Designing a nanobody against a ribonuclease P protein

The binder covers a patch of helix and adjoining loop on the ribonuclease P protein component from Microbacteriaceae, where hydrophobic side chains lie among charged and polar ones. The structures and binding effects described here are all computational predictions, with no experimental measurement behind them.

Target sequence: MLDRAHRLALPTDFRRIIRRGTKQTSSLVVAYAAPSDRGLSRFGMVTSKAVGNAPTRNRVRRQLRAIAWEVKDNYSADFVIRALPAAAQSSWEELHTDVLRAIRTLGEQLQ

Starting nanobody sequence: EVQLVESGGGVVQPGGSLRLSCVASRIITDSDVFAWYRQTPGNQRDWLATIFDGNPVMYADSVKGRFTVSRDNAKNTVYLQMNSLRPEDTALYYCRDYKYGYWGQGTLVTVSS

Modelled complex:
């Protein structure tokens, strides 16, 4: 699981990255990235009520965190990954591939 | 009917290299997505790398810089080049064809001195 050092916690960080960062959109997620000032990547996961009920939102958030954990050291960037409603209905492989593609694209753009 | 066949596993010393092959029993193209996984006894399979449509590759942190994925569509084969092998890389290695969701039988890699 993604440890605390790699998690965004402050609402101001989420707002900065969403407003000022670069963006990638798929049918399953919207991902944002901005340069990191900490020398390592941090990730914030956003699941609104449009994704589903609380158990569904928690499952999707756990999936996103697991994917981020696999690649947390690939880049030094701050990422926000917002799940779209379709993410709750996707297979894990579809979500995993989509999120990895987004992280790679944004991370390569910032290097 | 076997859809994927992994090969190239074996015993190697730490710091060594191996190249694994995954041969598909179908025509593959640059539009196909393949992934490599590995598994130790009692654990779930760990994702290692995905080669996406158009040939970009994403690697798990645990192998980035040491492992390289490529494909040769003329041979219906996806490769995993493993360098700087460590004892913790000892595992059964699988490829997965994302079009059909099939796994190969796996090929065993043992890294020990």
């Amino acid at each position: 699981m993604l440890d605390r050092a790699h998690r965004l916690a402050l609402p101001t960080d989420f707002r900065r990255i969403i407003r000022r960062g670069t963006k990638q959109t798929s049918s399953l997620v919207v991902a944002y990235a901005a340069p990191s000032d900490r020398g390592l990547s941090r990730f914030g996961m956003v699941t609104s009520k449009a994704v589903g009920n609380a158990p569904t939102r928690n499952r999707v958030r756990r999936q996103l965190r697991a994917i981020a954990w696999e690649v947390k050291d690939n880049y030094s960037a701050d990422f926000v990954i917002r799940a779209l409603p379709a993410a709750a209905q996707s297979s894990w492989e579809e979500l995993h591939t989509d999120v990895l593609r987004a992280i790679r694209t944004l991370g390569e753009q910032l290097q | 009917e076997v859809q994927l066949v992994e090969s190239g596993g074996g015993v190697v010393q730490p710091g060594g290299s191996l190249r694994l092959s995954c041969v598909a029993s179908r025509i593959i193209t640059d539009s196909d997505v393949f992934a490599w996984y590995r598994q130790t006894p009692g654990n779930q399979r760990d994702w290692l790398a995905t080669i996406f449509d158009g040939n970009p590759v994403m690697y798990a942190d645990s192998v980035k810089g040491r492992f390289t994925v490529s494909r040769d569509n003329a041979k219906n084969t996806v490769y995993l080049q493993m360098n700087s092998l460590r004892p913790e890389d000892t595992a059964l290695y699988y490829c997965r064809d994302y079009k059909y969701g099939y796994w190969g039988q796996g090929t065993l890699v043992t890294v020990s001195s």

Residues are numbered sequentially along each chain, not by an antibody scheme. At the start, the nanobody's CDR2 loop lies against target V71, T97, L100, R101, I103 and R104. Its framework covers target E70 to N74, H96 and L100, while CDR3 reaches target E93. Each step makes one edit to the working design, the best so far, and is judged against it.

Step 1. What does M58->Y in CDR2 do? Prediction: Binding is much weaker. The binder's M58 packs against target V71, L100, I103 and R104, whereas the tyrosine variant has no reliable pose. A rigid aromatic ring probably cannot fit where the flexible methionine does, so M58 stays.

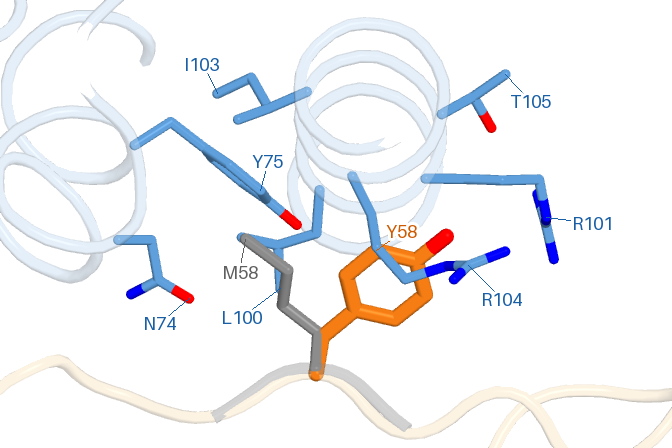
M58->Y laid onto the earlier pose near target V71's neighbours N74 and Y75 and the residues L100, I103 and R104, with the old side chain gray, the new one orange and the target blue. Only one of the repeated predictions is pictured each time, with dashes for its possible hydrogen bonds; the text follows the consensus of the predictions, so the two can differ.

Step 2. How does P56->D, also in CDR2, fare? Prediction: Binding is essentially unchanged. Proline packs against target R104, and aspartate forms a salt bridge with it instead. Elsewhere, binder Y98 gains a hydrogen bond to target H96, while binder D61 adds contacts with N74 but loses those with E70, V71 and K72. The gains and losses may cancel, and the edit is not kept.

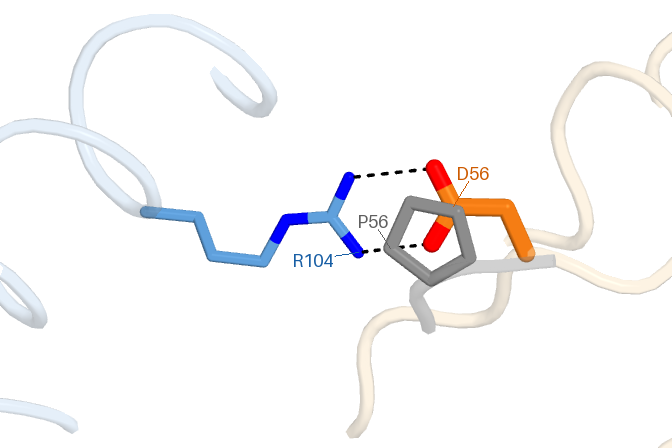
P56->D beside target R104.

Step 3. What if the same position takes a ring, P56->F? Prediction: Weaker binding results. The nanobody adopts a different pose, in which phenylalanine lies against target R59 and R62 instead of R104. The ring may be too bulky for the original arrangement. Proline remains.

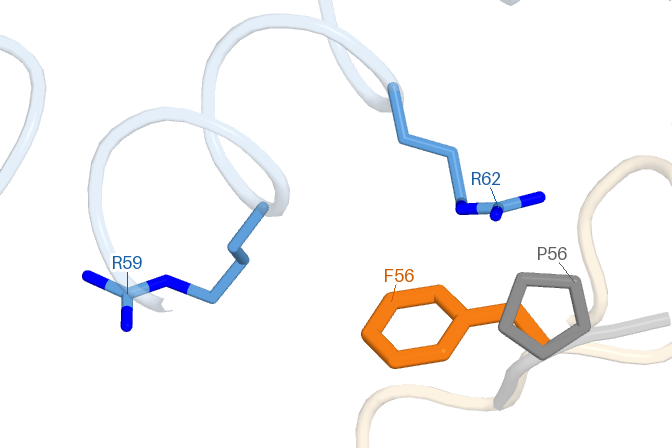
P56->F with target R59 and R62, the old binder laid onto the new pose.

Step 4. What follows from T50->G in CDR2? Prediction: Binding becomes far weaker, and no dependable pose emerges. Threonine only grazes target L100, so that contact hardly explains the loss. It may instead support the shape of the binder's own surface. The edit is dropped.

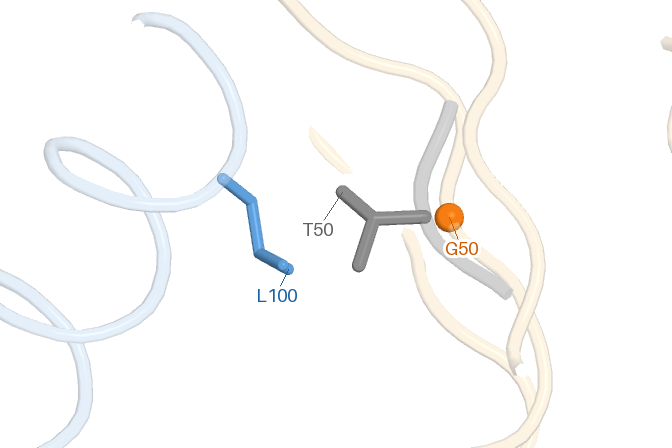
T50->G laid onto the earlier pose, near target L100.

Step 5. How does R96->S in CDR3 affect binding? Prediction: It is stronger. The binder's arginine packs against target E93 without forming a salt bridge. Serine makes no consistent target contact, but nearby binder Y98 gains packing against target E94. Removing the long side chain may give CDR3 room to settle. The working design now carries S96.

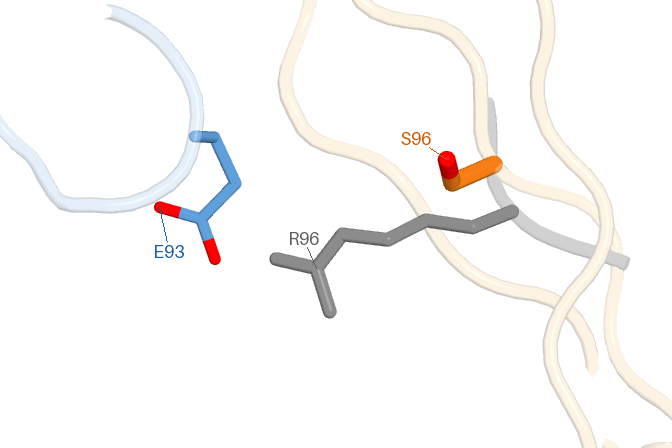
R96->S near target E93.

Step 6. What happens with M58->V? Prediction: The variant binds much more weakly. In the working design, methionine touches target V71, N74, L100, I103 and R104; with valine, the complex cannot be modelled with confidence. Valine is hydrophobic too, but is probably too short to span these residues. M58 is retained.

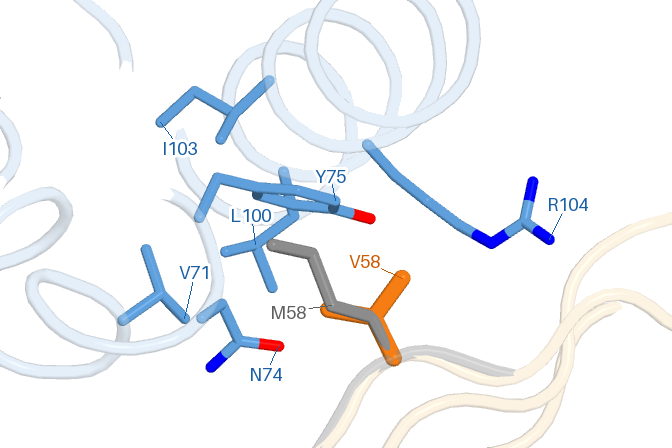
M58->V laid onto the earlier pose, among target V71, N74, L100, I103 and R104.

Step 7. What is the effect of F52->Q in CDR2? Prediction: Binding is far weaker. Phenylalanine rests on target T97, L100 and R101, and the glutamine variant finds no convincing pose. A flexible polar side chain seems a poor substitute for a broad ring against this helix, so F52 stays.

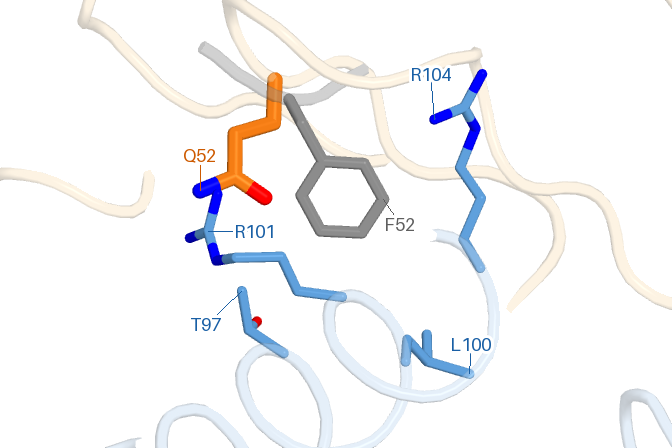
F52->Q laid onto the earlier pose, near target T97, L100 and R101.

Step 8. Where does Y59->M in CDR2 lead? Prediction: It leads to weaker binding. Both residues hydrogen-bond to target N74 through their backbone, and binder F52 even gains packing on target R104. The contacts do not explain the decline, though tyrosine may help hold the binder's local structure. The edit is set aside.

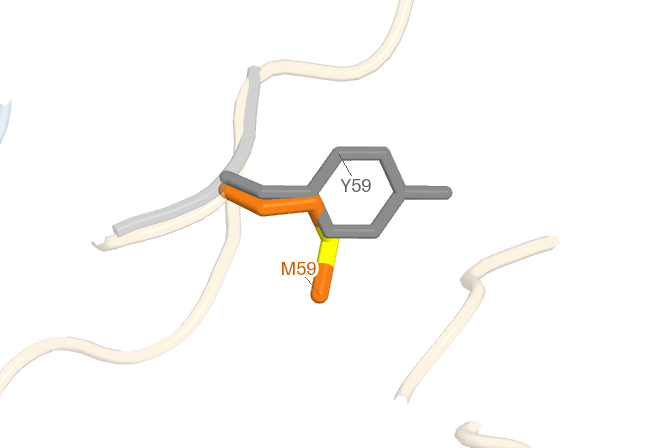
Y59->M, with no target residue close enough to be drawn.

Step 9. How does the design respond to M58->D? Prediction: Binding weakens sharply. Methionine's packing across target V71, N74, L100, I103 and R104 gives way to an uncertain pose. Although R104 offers a positive charge, a short carboxylate is probably ill suited to the hydrophobic residues beside it. The working design is unchanged.

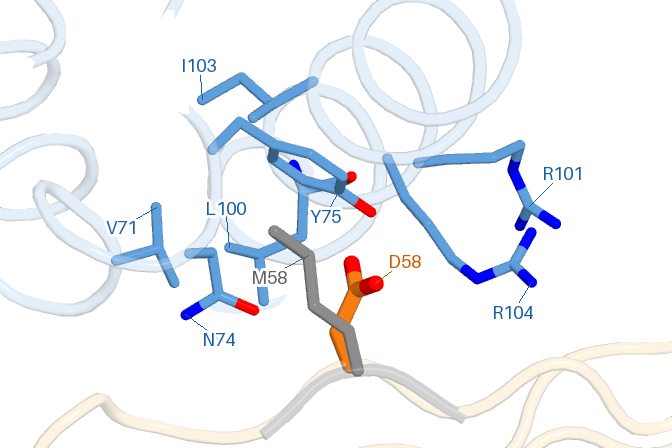
M58->D laid onto the earlier pose, among target V71, L100, I103 and R104.

Step 10. What comes of T50->V? Prediction: Much weaker binding follows, with no trustworthy pose. Valine is close to threonine in shape but has a methyl in place of the hydroxyl. Since glycine also lacks that hydroxyl, the group may matter structurally, although threonine's faint contact with target L100 cannot show this. T50 is kept.

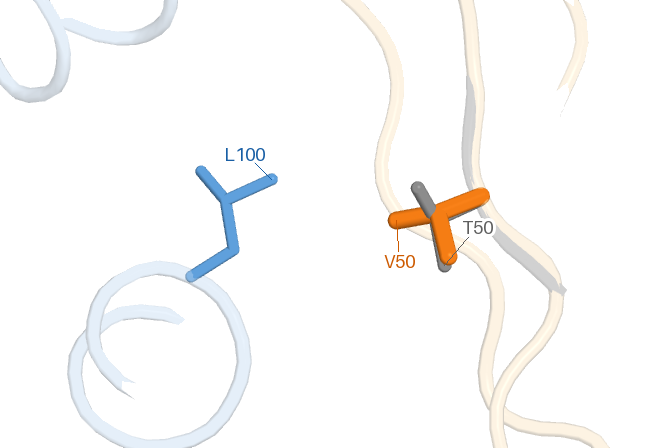
T50->V laid onto the earlier pose, near target L100.

Step 11. And Y59->I? Prediction: Binding is much weaker. The backbone hydrogen bond to target N74 survives, but binder D61 loses its hydrogen bonds to N74, and binder K64 loses its bond to that residue's backbone. Together with step 8, this suggests that tyrosine helps position this stretch of the binder in a way neither aliphatic replacement matches. Y59 stays.

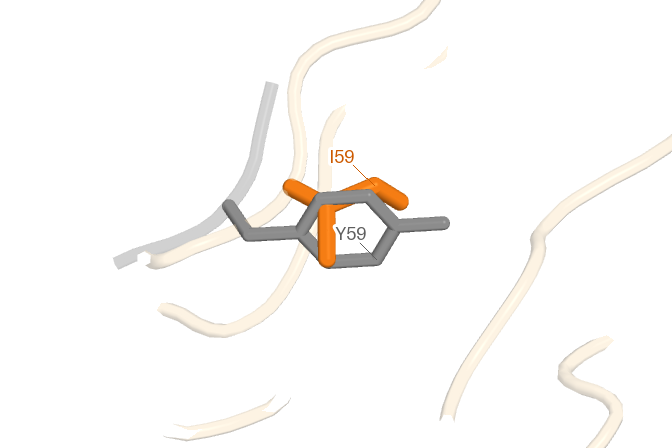
Y59->I, with no target residue within drawing range.

Step 12. What does P56->I do? Prediction: Binding grows stronger. Like proline, isoleucine packs against target R104. Binder V33 in CDR1 now touches target T97, and binder Y98 packs on and hydrogen-bonds to target H96, while the F52 contact with L100 and the Y98 contact with E94 disappear. A medium-sized aliphatic group may suit the arginine's hydrocarbon stem without phenylalanine's bulk, though the other shifts could contribute. I56 joins S96 in the working design.

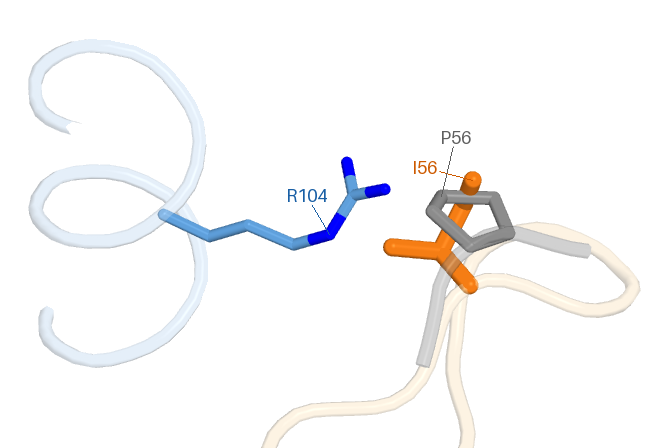
P56->I beside target R104.

Step 13. How does F52->D turn out? Prediction: The design binds far more weakly. Phenylalanine now packs on target T97 and R101, whereas aspartate leaves the pose in doubt. A possible charge pairing with R101 apparently cannot replace the ring's surface, and binder D53 already forms a salt bridge there. The edit is discarded.

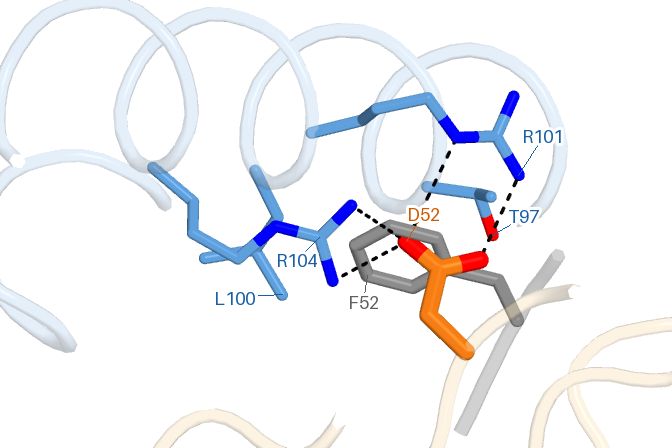
F52->D near target T97, L100, R101 and R104.

Step 14. What does Y98->S in CDR3 bring? Prediction: It brings much weaker binding. Tyrosine packs against target E93 and H96 and hydrogen-bonds to H96, while serine only brushes E93, E94 and T97. Serine retains a hydroxyl but seems to lack the reach and area needed here. Y98 remains.

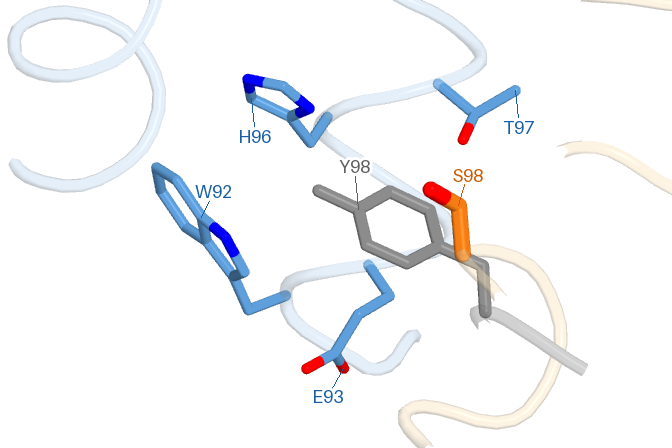
Y98->S near target W92, E93, H96 and T97.

Step 15. What is the result of F52->I? Prediction: Binding is far weaker. Isoleucine keeps the packing against target R101 but loses that against T97. With glutamine and aspartate also faring badly, the position appears to need a large, flat side chain, and hydrophobicity alone is not enough. F52 is retained.

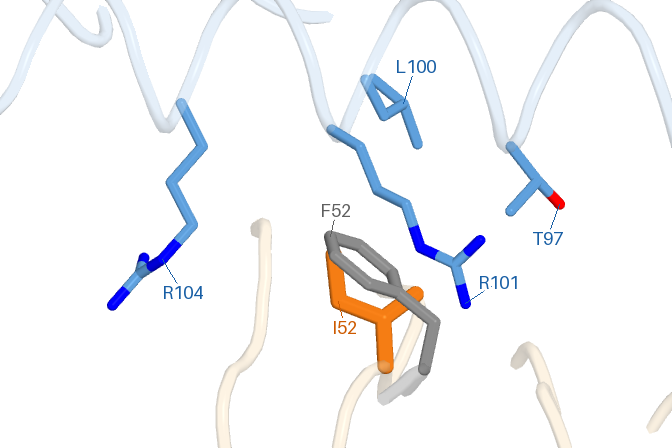
F52->I near target T97, L100, R101 and R104.

Step 16. What happens with M58->G? Prediction: Binding is much weaker. Glycine removes the side chain that packs against target V71, L100 and R104, and no reliable pose is found. All the replacements at this position have that effect, which suggests that methionine's length, flexibility and nonpolar character matter together. M58 stays.

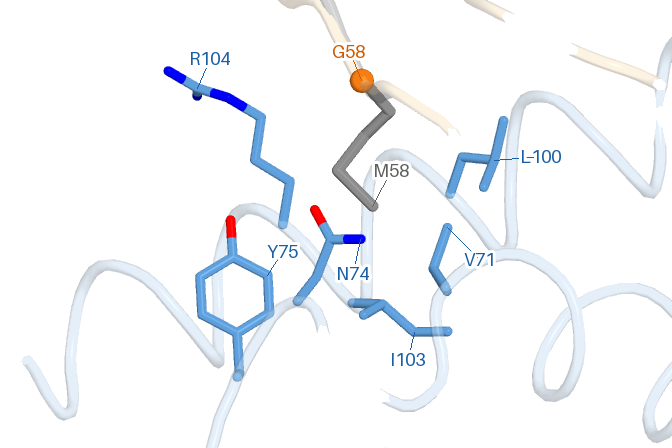
M58->G laid onto the earlier pose, near target V71, L100 and R104.

The best design overall is the one from step 12, carrying R96->S and P56->I. Its predicted binding is much stronger than that of the starting nanobody, and its interface is modelled with confidence.

Final nanobody sequence: EVQLVESGGGVVQPGGSLRLSCVASRIITDSDVFAWYRQTPGNQRDWLATIFDGNIVMYADSVKGRFTVSRDNAKNTVYLQMNSLRPEDTALYYCSDYKYGYWGQGTLVTVSS

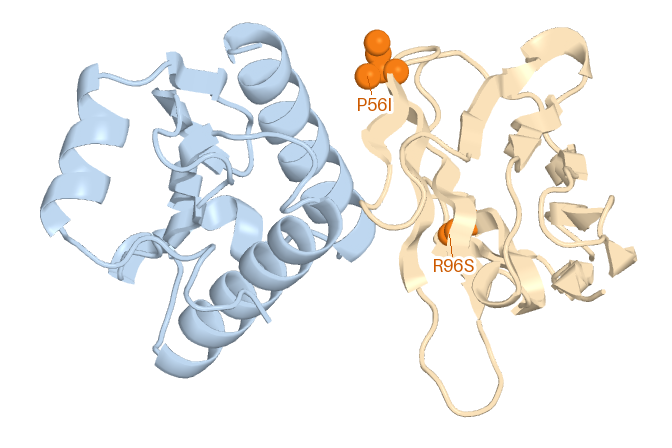
The whole final complex, with the target pale blue, the binder pale orange and the side chains that differ from the start as orange spheres.

For this target, the predictions favor well-fitted packing against its helices. The binder needs a long, flexible, nonpolar M58 across target V71, L100 and R104, an aromatic F52 over T97 and R101, and Y98 reaching E93 and H96. Isoleucine does best of the residues tried at binder position 56, against target R104, and a small serine is preferred to arginine at binder position 96. T50 and Y59 are worth preserving even though their side chains make little direct contact.

The modelled interface also rests on binder W47 against target E70, V71, H96 and L100, the salt bridge from binder D53 to target R101, and hydrogen bonds from binder D61 and K64 to the target loop around N74, although none of these binder positions is tested by an edit. The predictions argue against shortening or enlarging M58, giving up the rings at 52, 59 or 98, and putting a bulky ring at 56. They also give no support to adding an acid simply because a target arginine is near: aspartate brings no gain at 56 and much weaker predicted binding at 52 and 58.